# Designing an antibody Fv against a Fibrobacter FISUMP domain

The target is a FISUMP domain-containing protein from Fibrobacter, and the sequence used here may be just one domain of it.

Target: GRLYNFENAKKACLEGFHMPTKAEWNELLAFAGKEKQVGTVLKAGYGWDPIKGTNNYGNGKDELGFGAKAGGAHFAKSDVPLKERKFEAAGQKAFFWTAEGEVLVFFHDKDIAKFEKFNPEYGASLRCIKD

Starting Fv: VH: EVQLQQSGAELVRAGSSVKMSCKASGYFFTGVIMNWVKQRPGQGLEWIGYIKPIFDEAKYNEKFKGKTTLTVDKSSSTAYMQLRSLTSEDSAVYFCARTRPIMFRKREDYWGQGTTLTVSS VL: DIQMTQTTSSLSASLGDRVTISCRASQDVDDTLNWYQQKPDGTVSLLIYYASRLYSGVPSRFSGSGSGTDYSLTISNLEQEDIATYFCQQRNSVPYTFGGGTKLEIK

Predicted complex (target, then binder):
């Protein structure tokens, strides 16, 4: 999917939809399972990079149809050198905006998800949900 | 609009078992959690446990482990609660309550009308 | 287990009044707190989730506030249909415990 900076993410959902809050994300995480298996349940079954030092891909099982894709992030403003303005962590991580301006992060090599602070000018994935 | 229809009132003897049902008017969706709640007169609400139909996964309040078995029949959109080794302390109204996290679609929270259980000695 | 305390077991108020019902948790519940209304006929419905989010279809005269261990439900401009018992519930950790309830009567 497309990556958005925070200001664009706040405006991107169609009428009748909104960007999820941390509380709404936490409800999904609690449903998906215990603290150590949410990645397996929620990650897409494809598109995640191999786990270093193994023959295994970091794909999840997508057991709930959420299908988190390893879309990575865009870490730099337009005035940063082009080499520094790359789609970091594609295949390795998924970053999803929360309404509070943090991101929820999934990992190819870990079975957790966690909230992290994120520069609002960086690009991250947006998942709109129905009001 | 989802409705939850619970089975009728039960009068049973101490020591026996009872199985009560909670039927959803639609089908179970991904992300549904069916909770069960006990209410004794004058004692408020007490959470018994939940079941997640997609995983066939139940979790219980420790107080009710051993007393209670939660199951589902997805084809009939019906959740069941069995109580065993009944005593007068089990006399109560029992509710089923369906929730669905907003991330799966929109938030749902619906309660059934309750099933009254009376345990006689 | 997290204990939920509603110290006021009953309230009496007049139509049009504003009332506040308190709920205290024995430990921080990280705003994972619901408020429910139980009508005299036994019908239970959700009013507020995540401490302050109004459930769809619930009148805006209901509001929730608080954080940490201390939470409140406020009902403004009381109406006849607000005669009910109100329960808080934490969903932070299993078992998902309820408060003892606060019965609201209208004079």
């Amino acid at each position: 999917g497309r990556l958005y900076n925070f200001e664009n993410a706040k405006k991107a959902c169609l009428e009748g939809f909104h960007m999820p809050t941390k509380a709404e994300w936490n409800e999904l995480l609690a449903f998906a399972g215990k603290e150590k298996q949410v990645g397996t349940v929620l990650k897409a079954g494809y598109g995640w990079d191999p786990i270093k030092g193994t023959n295994n891909y970091g794909n999840g099982k997508d057991e709930l149809g959420f299908g988190a894709k390893a879309g990575g992030a865009h870490f730099a403003k337009s005035d940063v050198p082009l080499k520094e303005r790359k789609f970091e962590a594609a295949g390795q991580k998924a970053f999803f905006w929360t309404a509070e301006g943090e991101v929820l992060v999934f990992f190819h090599d870990k079975d957790i998800a966690k909230f992290e602070k994120f520069n609002p000018e960086y690009g991250a994935s947006l998942r709109c949900i129905k009001d | 609009e989802v409705q939850l229809q619970q089975s009728g009132a039960e009068l049973v003897r101490a020591g026996s078992s009872v199985k009560m049902s909670c039927k959803a008017s639609g089908y179970f969706f991904t992300g549904v959690i069916m909770n069960w709640v006990k209410q004794r007169p004058g004692q408020g609400l007490e959470w018994i446990g939940y079941i997640k139909p997609i995983f066939d996964e139940a979790k219980y309040n420790e107080k009710f482990k051993g007393k209670t078995t939660l199951t589902v029949d997805k084809s009939s959109s019906t959740a069941y609660m069995q109580l065993r080794s009944l005593t007068s302390e089990d006399s109560a109204v029992y509710f089923c309550a369906r929730t669905r996290p907003i991330m799966f679609r929109k938030r749902e929270d619906y309660w059934g009308q309750g099933t009254t259980l009376t345990v006689s000695s | 287990d997290i204990q939920m305390t509603q110290t006021t077991s009953s309230l009496s108020a007049s139509l049009g009044d504003r009332v506040t019902i308190s709920c205290r948790a024995s430990q921080d519940v990280d705003d994972t707190l619901n408020w429910y209304q139980q009508k005299p006929d036994g019908t239970v419905s959700l009013l507020i989730y995540y401490a302050s989010r109004l459930y769809s279809g619930v009148p805006s005269r209901f509001s929730g506030s608080g954080s940490g261990t201390d939470y409140s439900l406020t009902i403004s401009n009381l109406e006849q249909e607000d005669i009910a018992t109100y329960f808080c519930q934490q969903r932070n950790s299993v078992p998902y415990t309820f408060g003892g309830g606060t019965k609201l009567e209208i004079k």

The site combines helical residues, including Glu24, Trp25, Glu27, Leu28 and Phe31, with loop residues such as Pro20, Leu64, Phe66 and Ile129. Numbering is sequential along each chain, and antibody residues are marked VH or VL.

All structures and binding effects here are computed predictions, not laboratory measurements. Each design is compared with the baseline, the best design so far.

## VH Gly31Met/Met103Glu

Problem: Is VH Gly31Met/Met103Glu predicted to bind more strongly, more weakly, or the same?

Solution: More weakly, with no reliable pose. In the baseline, VH Gly31 in CDR-H1 only grazes target Phe31, while VH Met103 in CDR-H3 lies against target Pro20, Glu24, Trp25, Leu28 and Ile129. A carboxylate in that largely hydrophobic pocket is a plausible cause, though the two substitutions are not separated.

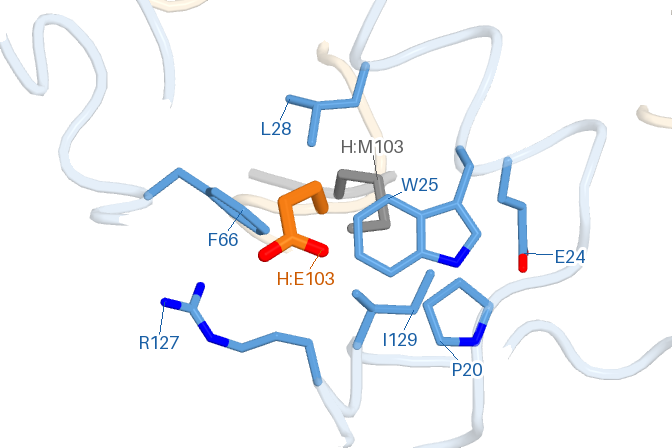
VH Met103Glu near target Glu24, Trp25 and Leu28, with the old side chain gray, the new one orange and target residues blue. In every panel, a dashed line is a polar contact in that particular model; a bond that most other predictions lack is treated as absent in the text.

## VH Val32Ile/Ile33Arg

Problem: Does VH Val32Ile/Ile33Arg compromise predicted recognition of the target?

Solution: Yes, and the model cannot place the variant confidently. In the baseline's CDR-H1, VH Ile33 rests on target Phe31, which VH Val32 hardly reaches. Arginine may suit that ring less well than a compact hydrophobe does, but the larger residue at VH 32 could also contribute.

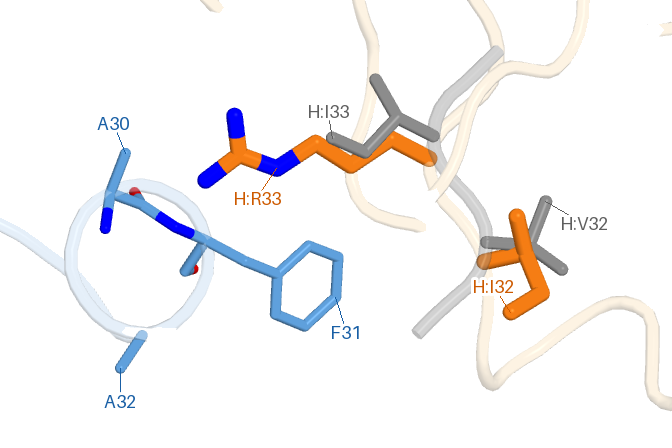
VH Val32Ile/Ile33Arg, laid onto the baseline's pose, near target Ala30, Phe31 and Ala32.

## VH Met103Phe with VL Val94Leu

Problem: Would VH Met103Phe with VL Val94Leu be expected to bind more weakly than the baseline, or more strongly?

Solution: More strongly, most likely, and this becomes the baseline. VH Phe103 keeps methionine's partners and adds target Phe66, while VH Ile102 picks up target Lys130. VL 94 in CDR-L3 makes no lasting contact in either form. A ring filling the pocket more fully is the likelier explanation, although this pair cannot prove it.

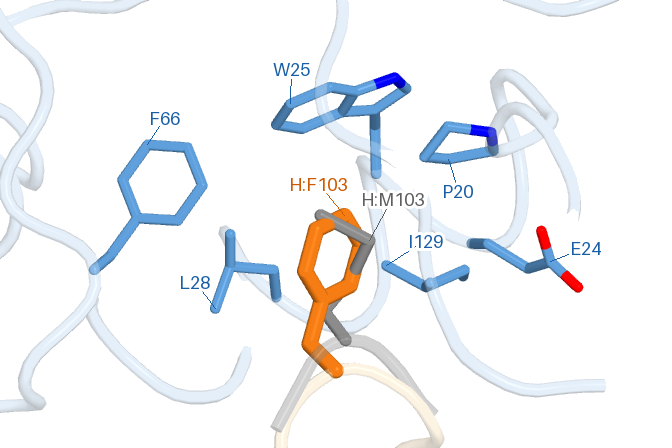
VH Met103Phe among target Pro20, Glu24, Trp25, Leu28, Phe66 and Ile129.

## VH Gly31Lys

Problem: Is VH Gly31Lys a predicted gain-of-affinity substitution?

Solution: Yes, computed affinity improves, and the lysine is carried forward. Where glycine only brushed target Phe31, lysine lies along target Leu64 and hydrogen bonds to its backbone. That apparently outweighs what is lost: VH Thr30 leaves target Leu64, and VH Ile102 leaves target Ile129 and Lys130.

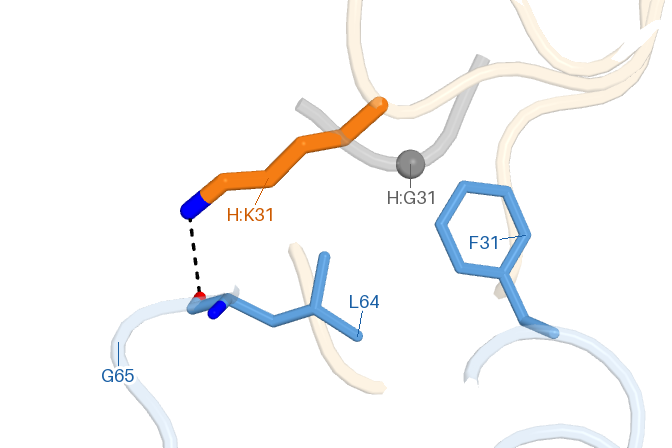
VH Gly31Lys beside target Phe31, Leu64 and Gly65.

## VH Lys52Phe/Ile102Tyr

Problem: Quick check on VH Lys52Phe/Ile102Tyr: predicted gain, loss, or wash?

Solution: A large loss, with no dependable pose. VH Lys52 in CDR-H2 normally touches target Phe31 and hydrogen bonds to the backbone of target Ala30 and Phe31, bonds a phenylalanine side chain cannot make. Tyrosine may also crowd the spot where VH Ile102 meets target Glu24. Either could be responsible.

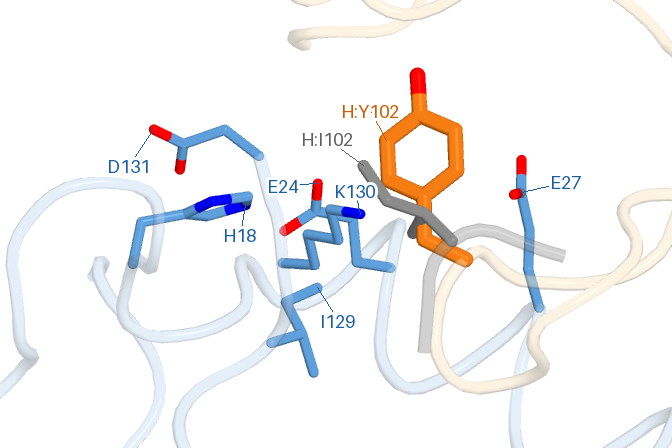
VH Ile102Tyr near target Glu24, Glu27, Ile129 and Lys130.

## VH Ile102Val/Arg105Gly

Problem: Which bin does the prediction for VH Ile102Val/Arg105Gly fall in: stronger binder, weaker binder, or no change?

Solution: Stronger binder, and both substitutions join the baseline. VH Val102 still contacts target Glu24, and its backbone now hydrogen bonds to target Glu27. VH 105 has no stable contact as arginine or glycine. A smaller side chain or a more flexible CDR-H3 may let the loop settle, so the credit stays with the pair.

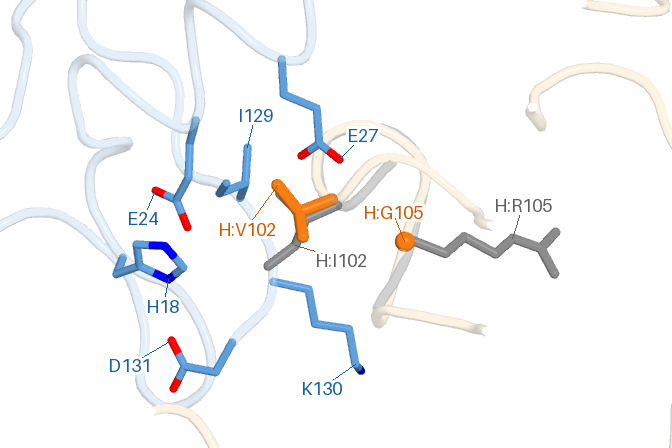
VH Ile102Val/Arg105Gly with target Glu24, Glu27, Ile129 and Lys130.

## VH Phe103Lys

Problem: Does VH Phe103Lys harm recognition in the model?

Solution: Yes, severely, and no convincing pose remains. Lysine replaces the ring that sits among target Pro20, Glu24, Trp25, Leu28, Phe66 and Ile129. Burying a charge there is probably costly, even with target Glu24 nearby.

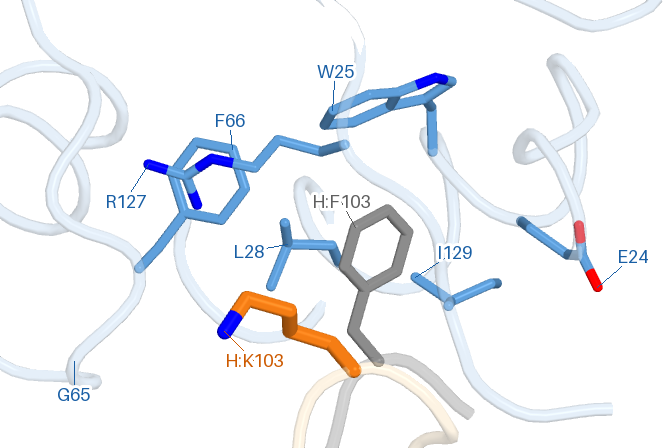
VH Phe103Lys near target Glu24, Trp25, Leu28, Phe66 and Ile129.

## VH Glu57Asp

Problem: Should we expect VH Glu57Asp to weaken binding or strengthen it?

Solution: Probably neither, so the baseline stays. This CDR-H2 position forms no persistent contact with either side chain, and shortening it preserves the charge.

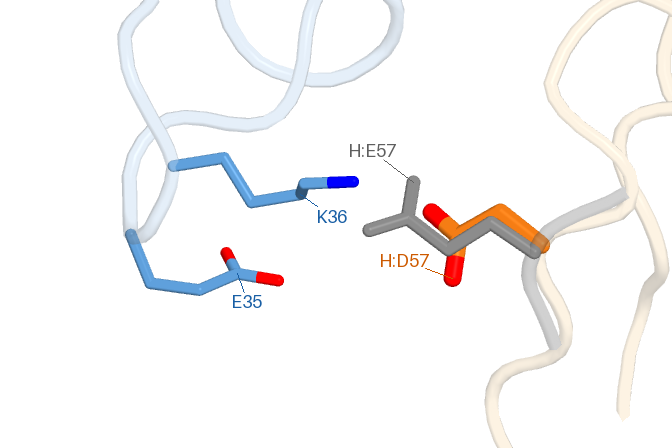
VH Glu57Asp with target Glu35 and Lys36.

## VH Phe103Trp with VL Thr32Tyr

Problem: Does VH Phe103Trp with VL Thr32Tyr raise predicted affinity?

Solution: No, it lowers it. Tryptophan keeps phenylalanine's partners and hydrogen bonds to the backbone of target Glu24. In CDR-L1, where threonine skimmed target Ala23, VL Tyr32 touches and hydrogen bonds to target Asn26. VH Phe55 also reaches target Val41.

However, VH Val102 and VL Tyr50 both lose their hydrogen bonds to target Glu27, and VL Tyr50 leaves target Glu24. One or both larger rings may shift the fit, so that new contacts come at the expense of better ones.

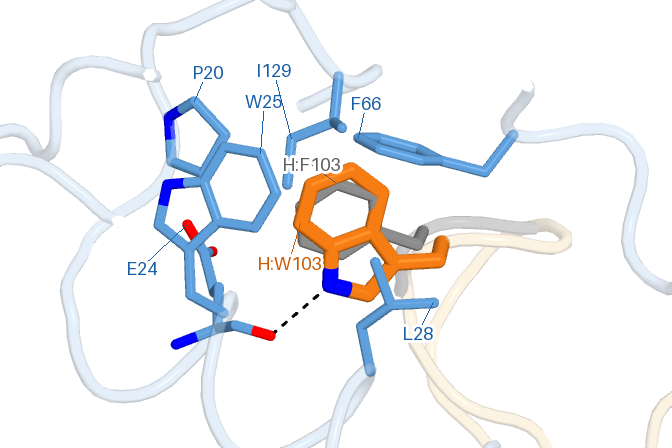
VH Phe103Trp among target Pro20, Glu24, Trp25, Leu28, Phe66 and Ile129.

## VH Lys52Arg with VL Asp30Ser

Problem: Is VH Lys52Arg with VL Asp30Ser a gain, a loss, or a wash for modelled binding?

Solution: A wash, and neither is kept. Arginine holds the packing and backbone hydrogen bond at target Phe31, trading the bond to target Ala30 for one to Gly33. VH Phe55 gains target Val41, and VL 30 stays at the fringe of target Ala23. Both basic residues seem able to serve this stretch of backbone.

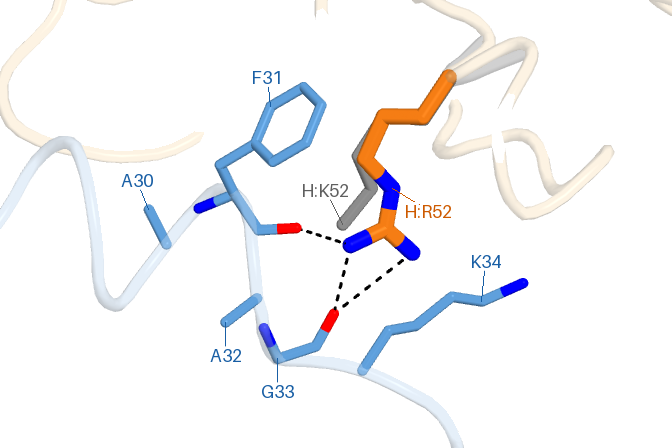
VH Lys52Arg beside target Ala30, Phe31 and Gly33.

## VH Phe104Tyr

Problem: How does the prediction sort VH Phe104Tyr: stronger binder, weaker binder, or unchanged?

Solution: Weaker binder. Tyrosine meets the same target residues, Leu28, Phe31 and Leu64, but its hydroxyl gains no hydrogen bond. VH Phe55 also loses target Phe31 and picks up Val41. The added polar group probably fits poorly in this hydrophobic cluster.

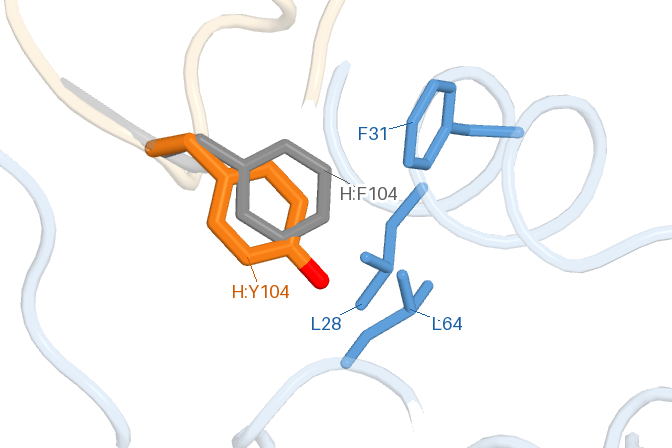
VH Phe104Tyr against target Leu28, Phe31 and Leu64.

## VH Asp56Asn/Glu57Asp

Problem: Is VH Asp56Asn/Glu57Asp expected to impair recognition?

Solution: No, it is essentially unaffected, and the baseline stands. Neither CDR-H2 position engages the target consistently before or after, which may be why removing a negative charge matters little.

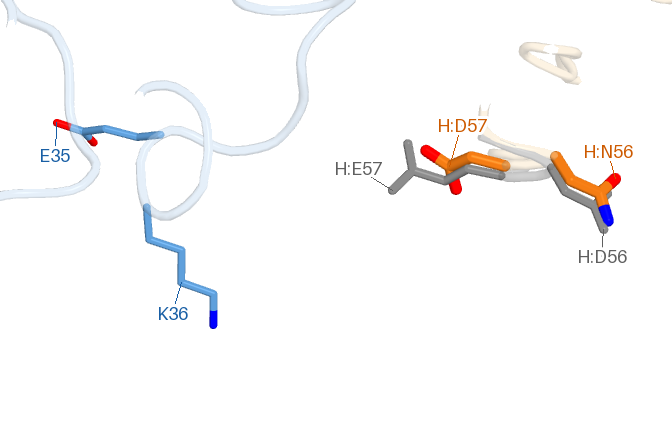
VH Asp56Asn/Glu57Asp with target Glu35 and Lys36.

## VH Phe103Val

Problem: Would VH Phe103Val be predicted to bind more loosely than the baseline, or more tightly?

Solution: Far more loosely. Of the ring's partners, valine keeps only target Leu28 and Ile129. Target Glu27 also loses its hydrogen bond to VH Val102 and its salt bridge to VH Arg107. Being hydrophobic is apparently not enough: the side chain must fill the pocket, which may also position the rest of CDR-H3.

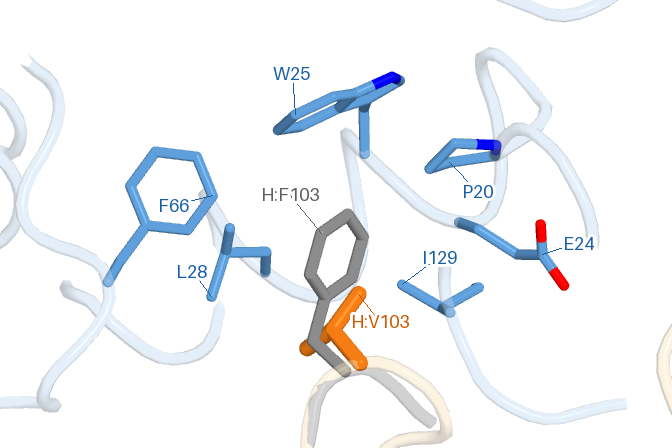
VH Phe103Val with target Pro20, Glu24, Trp25, Leu28, Phe66 and Ile129.

## VH Phe103Ser with VL Tyr50His

Problem: Does VH Phe103Ser with VL Tyr50His improve computed affinity?

Solution: No, it reduces it sharply. Serine reaches only target Leu28, leaving most of the pocket vacant. In CDR-L2, histidine keeps tyrosine's contacts with target Ala23 and Glu24 but not its hydrogen bond to Glu27. Both losses probably count.

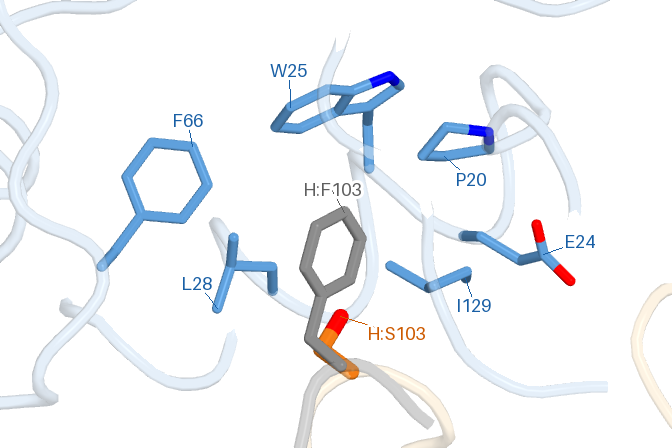
VH Phe103Ser with target Pro20, Glu24, Trp25, Leu28, Phe66 and Ile129.

## VH Phe103Leu/Phe104Met

Problem: Quick check on VH Phe103Leu/Phe104Met: is a gain, a loss, or a wash predicted?

Solution: A heavy loss. VH Leu103 retains target Trp25, Leu28 and Ile129 but misses Pro20, Glu24 and Phe66. VH Met104 holds target Leu64 while giving up Leu28 and Phe31. Together, these nonpolar replacements seem to lack the breadth of the rings.

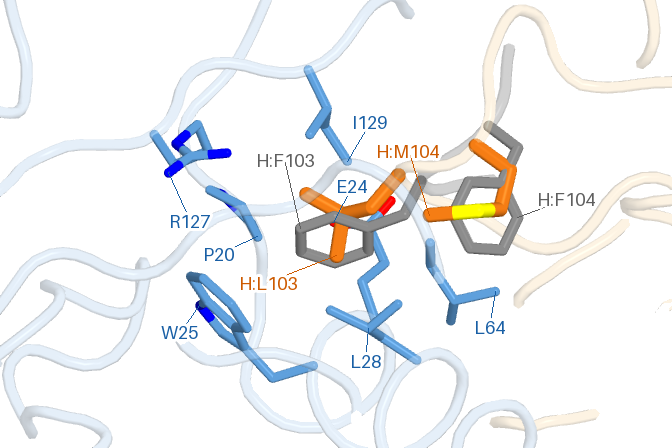
VH Phe103Leu/Phe104Met near target Trp25, Leu28, Leu64 and Ile129.

## VH Pro101Tyr/Phe103Ile

Problem: Does the model class VH Pro101Tyr/Phe103Ile as a stronger binder, a weaker one, or no different?

Solution: A much weaker one. VH Tyr101 keeps proline's contact with target Glu27 but loses Phe31, and VH Ile103 reaches only target Trp25, Leu28 and Ile129. VL Tyr50 gains packing on target Glu27, but that residue's bonds to VH Val102 and VH Arg107 disappear. An underfilled pocket and the loss of proline's rigidity may both contribute.

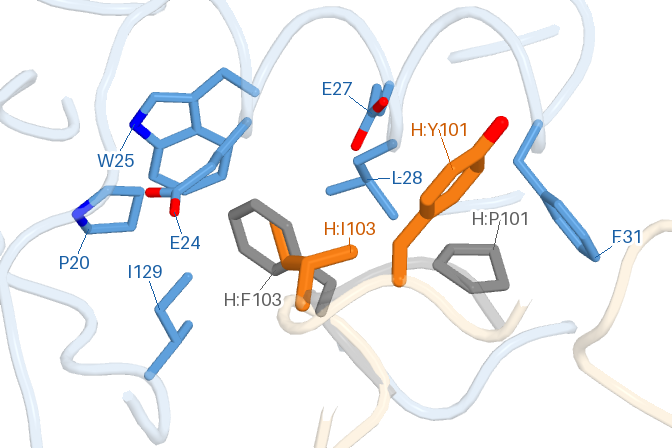
VH Pro101Tyr/Phe103Ile near target Trp25, Glu27, Leu28, Phe31 and Ile129.

## The resulting design

The best design carries VH Gly31Lys/Ile102Val/Met103Phe/Arg105Gly and VL Val94Leu. It is predicted to bind far better than the starting Fv, with a confidently modelled interface.

Final Fv: VH: EVQLQQSGAELVRAGSSVKMSCKASGYFFTKVIMNWVKQRPGQGLEWIGYIKPIFDEAKYNEKFKGKTTLTVDKSSSTAYMQLRSLTSEDSAVYFCARTRPVFFGKREDYWGQGTTLTVSS VL: DIQMTQTTSSLSASLGDRVTISCRASQDVDDTLNWYQQKPDGTVSLLIYYASRLYSGVPSRFSGSGSGTDYSLTISNLEQEDIATYFCQQRNSLPYTFGGGTKLEIK

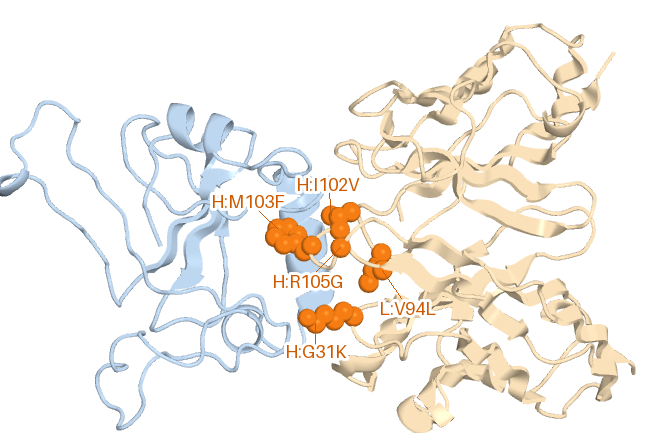
The whole final complex, with the target pale blue, the binder pale orange and side chains that differ from the start as orange spheres.

## What this target wants

The predictions favor a hydrophobic center built on CDR-H3. Phenylalanine at VH 103 fills the pocket around target Trp25, Leu28, Phe66 and Ile129, and phenylalanine at VH 104 spans target Leu28, Phe31 and Leu64. Nonpolar VH Ile33, Ile54, Phe55 and Pro101 also gather around target Phe31.

At the edges, they favor hydrogen bond donors and positive charge. VH Lys31 reaches the backbone of target Leu64, and lysine or arginine at VH 52 reaches that of target Phe31. Target Glu27 pairs with VH Arg107, VL Tyr50 and the backbone of the small VH Val102, while target Glu24 forms a salt bridge with VL Arg53. Conservative changes at VH 56, VH 57 and VL 30 appear to matter little.

The predictions argue against charged or small side chains at VH 103, a hydroxyl at VH 104, and changes that add contacts while breaking the bonds to target Glu27.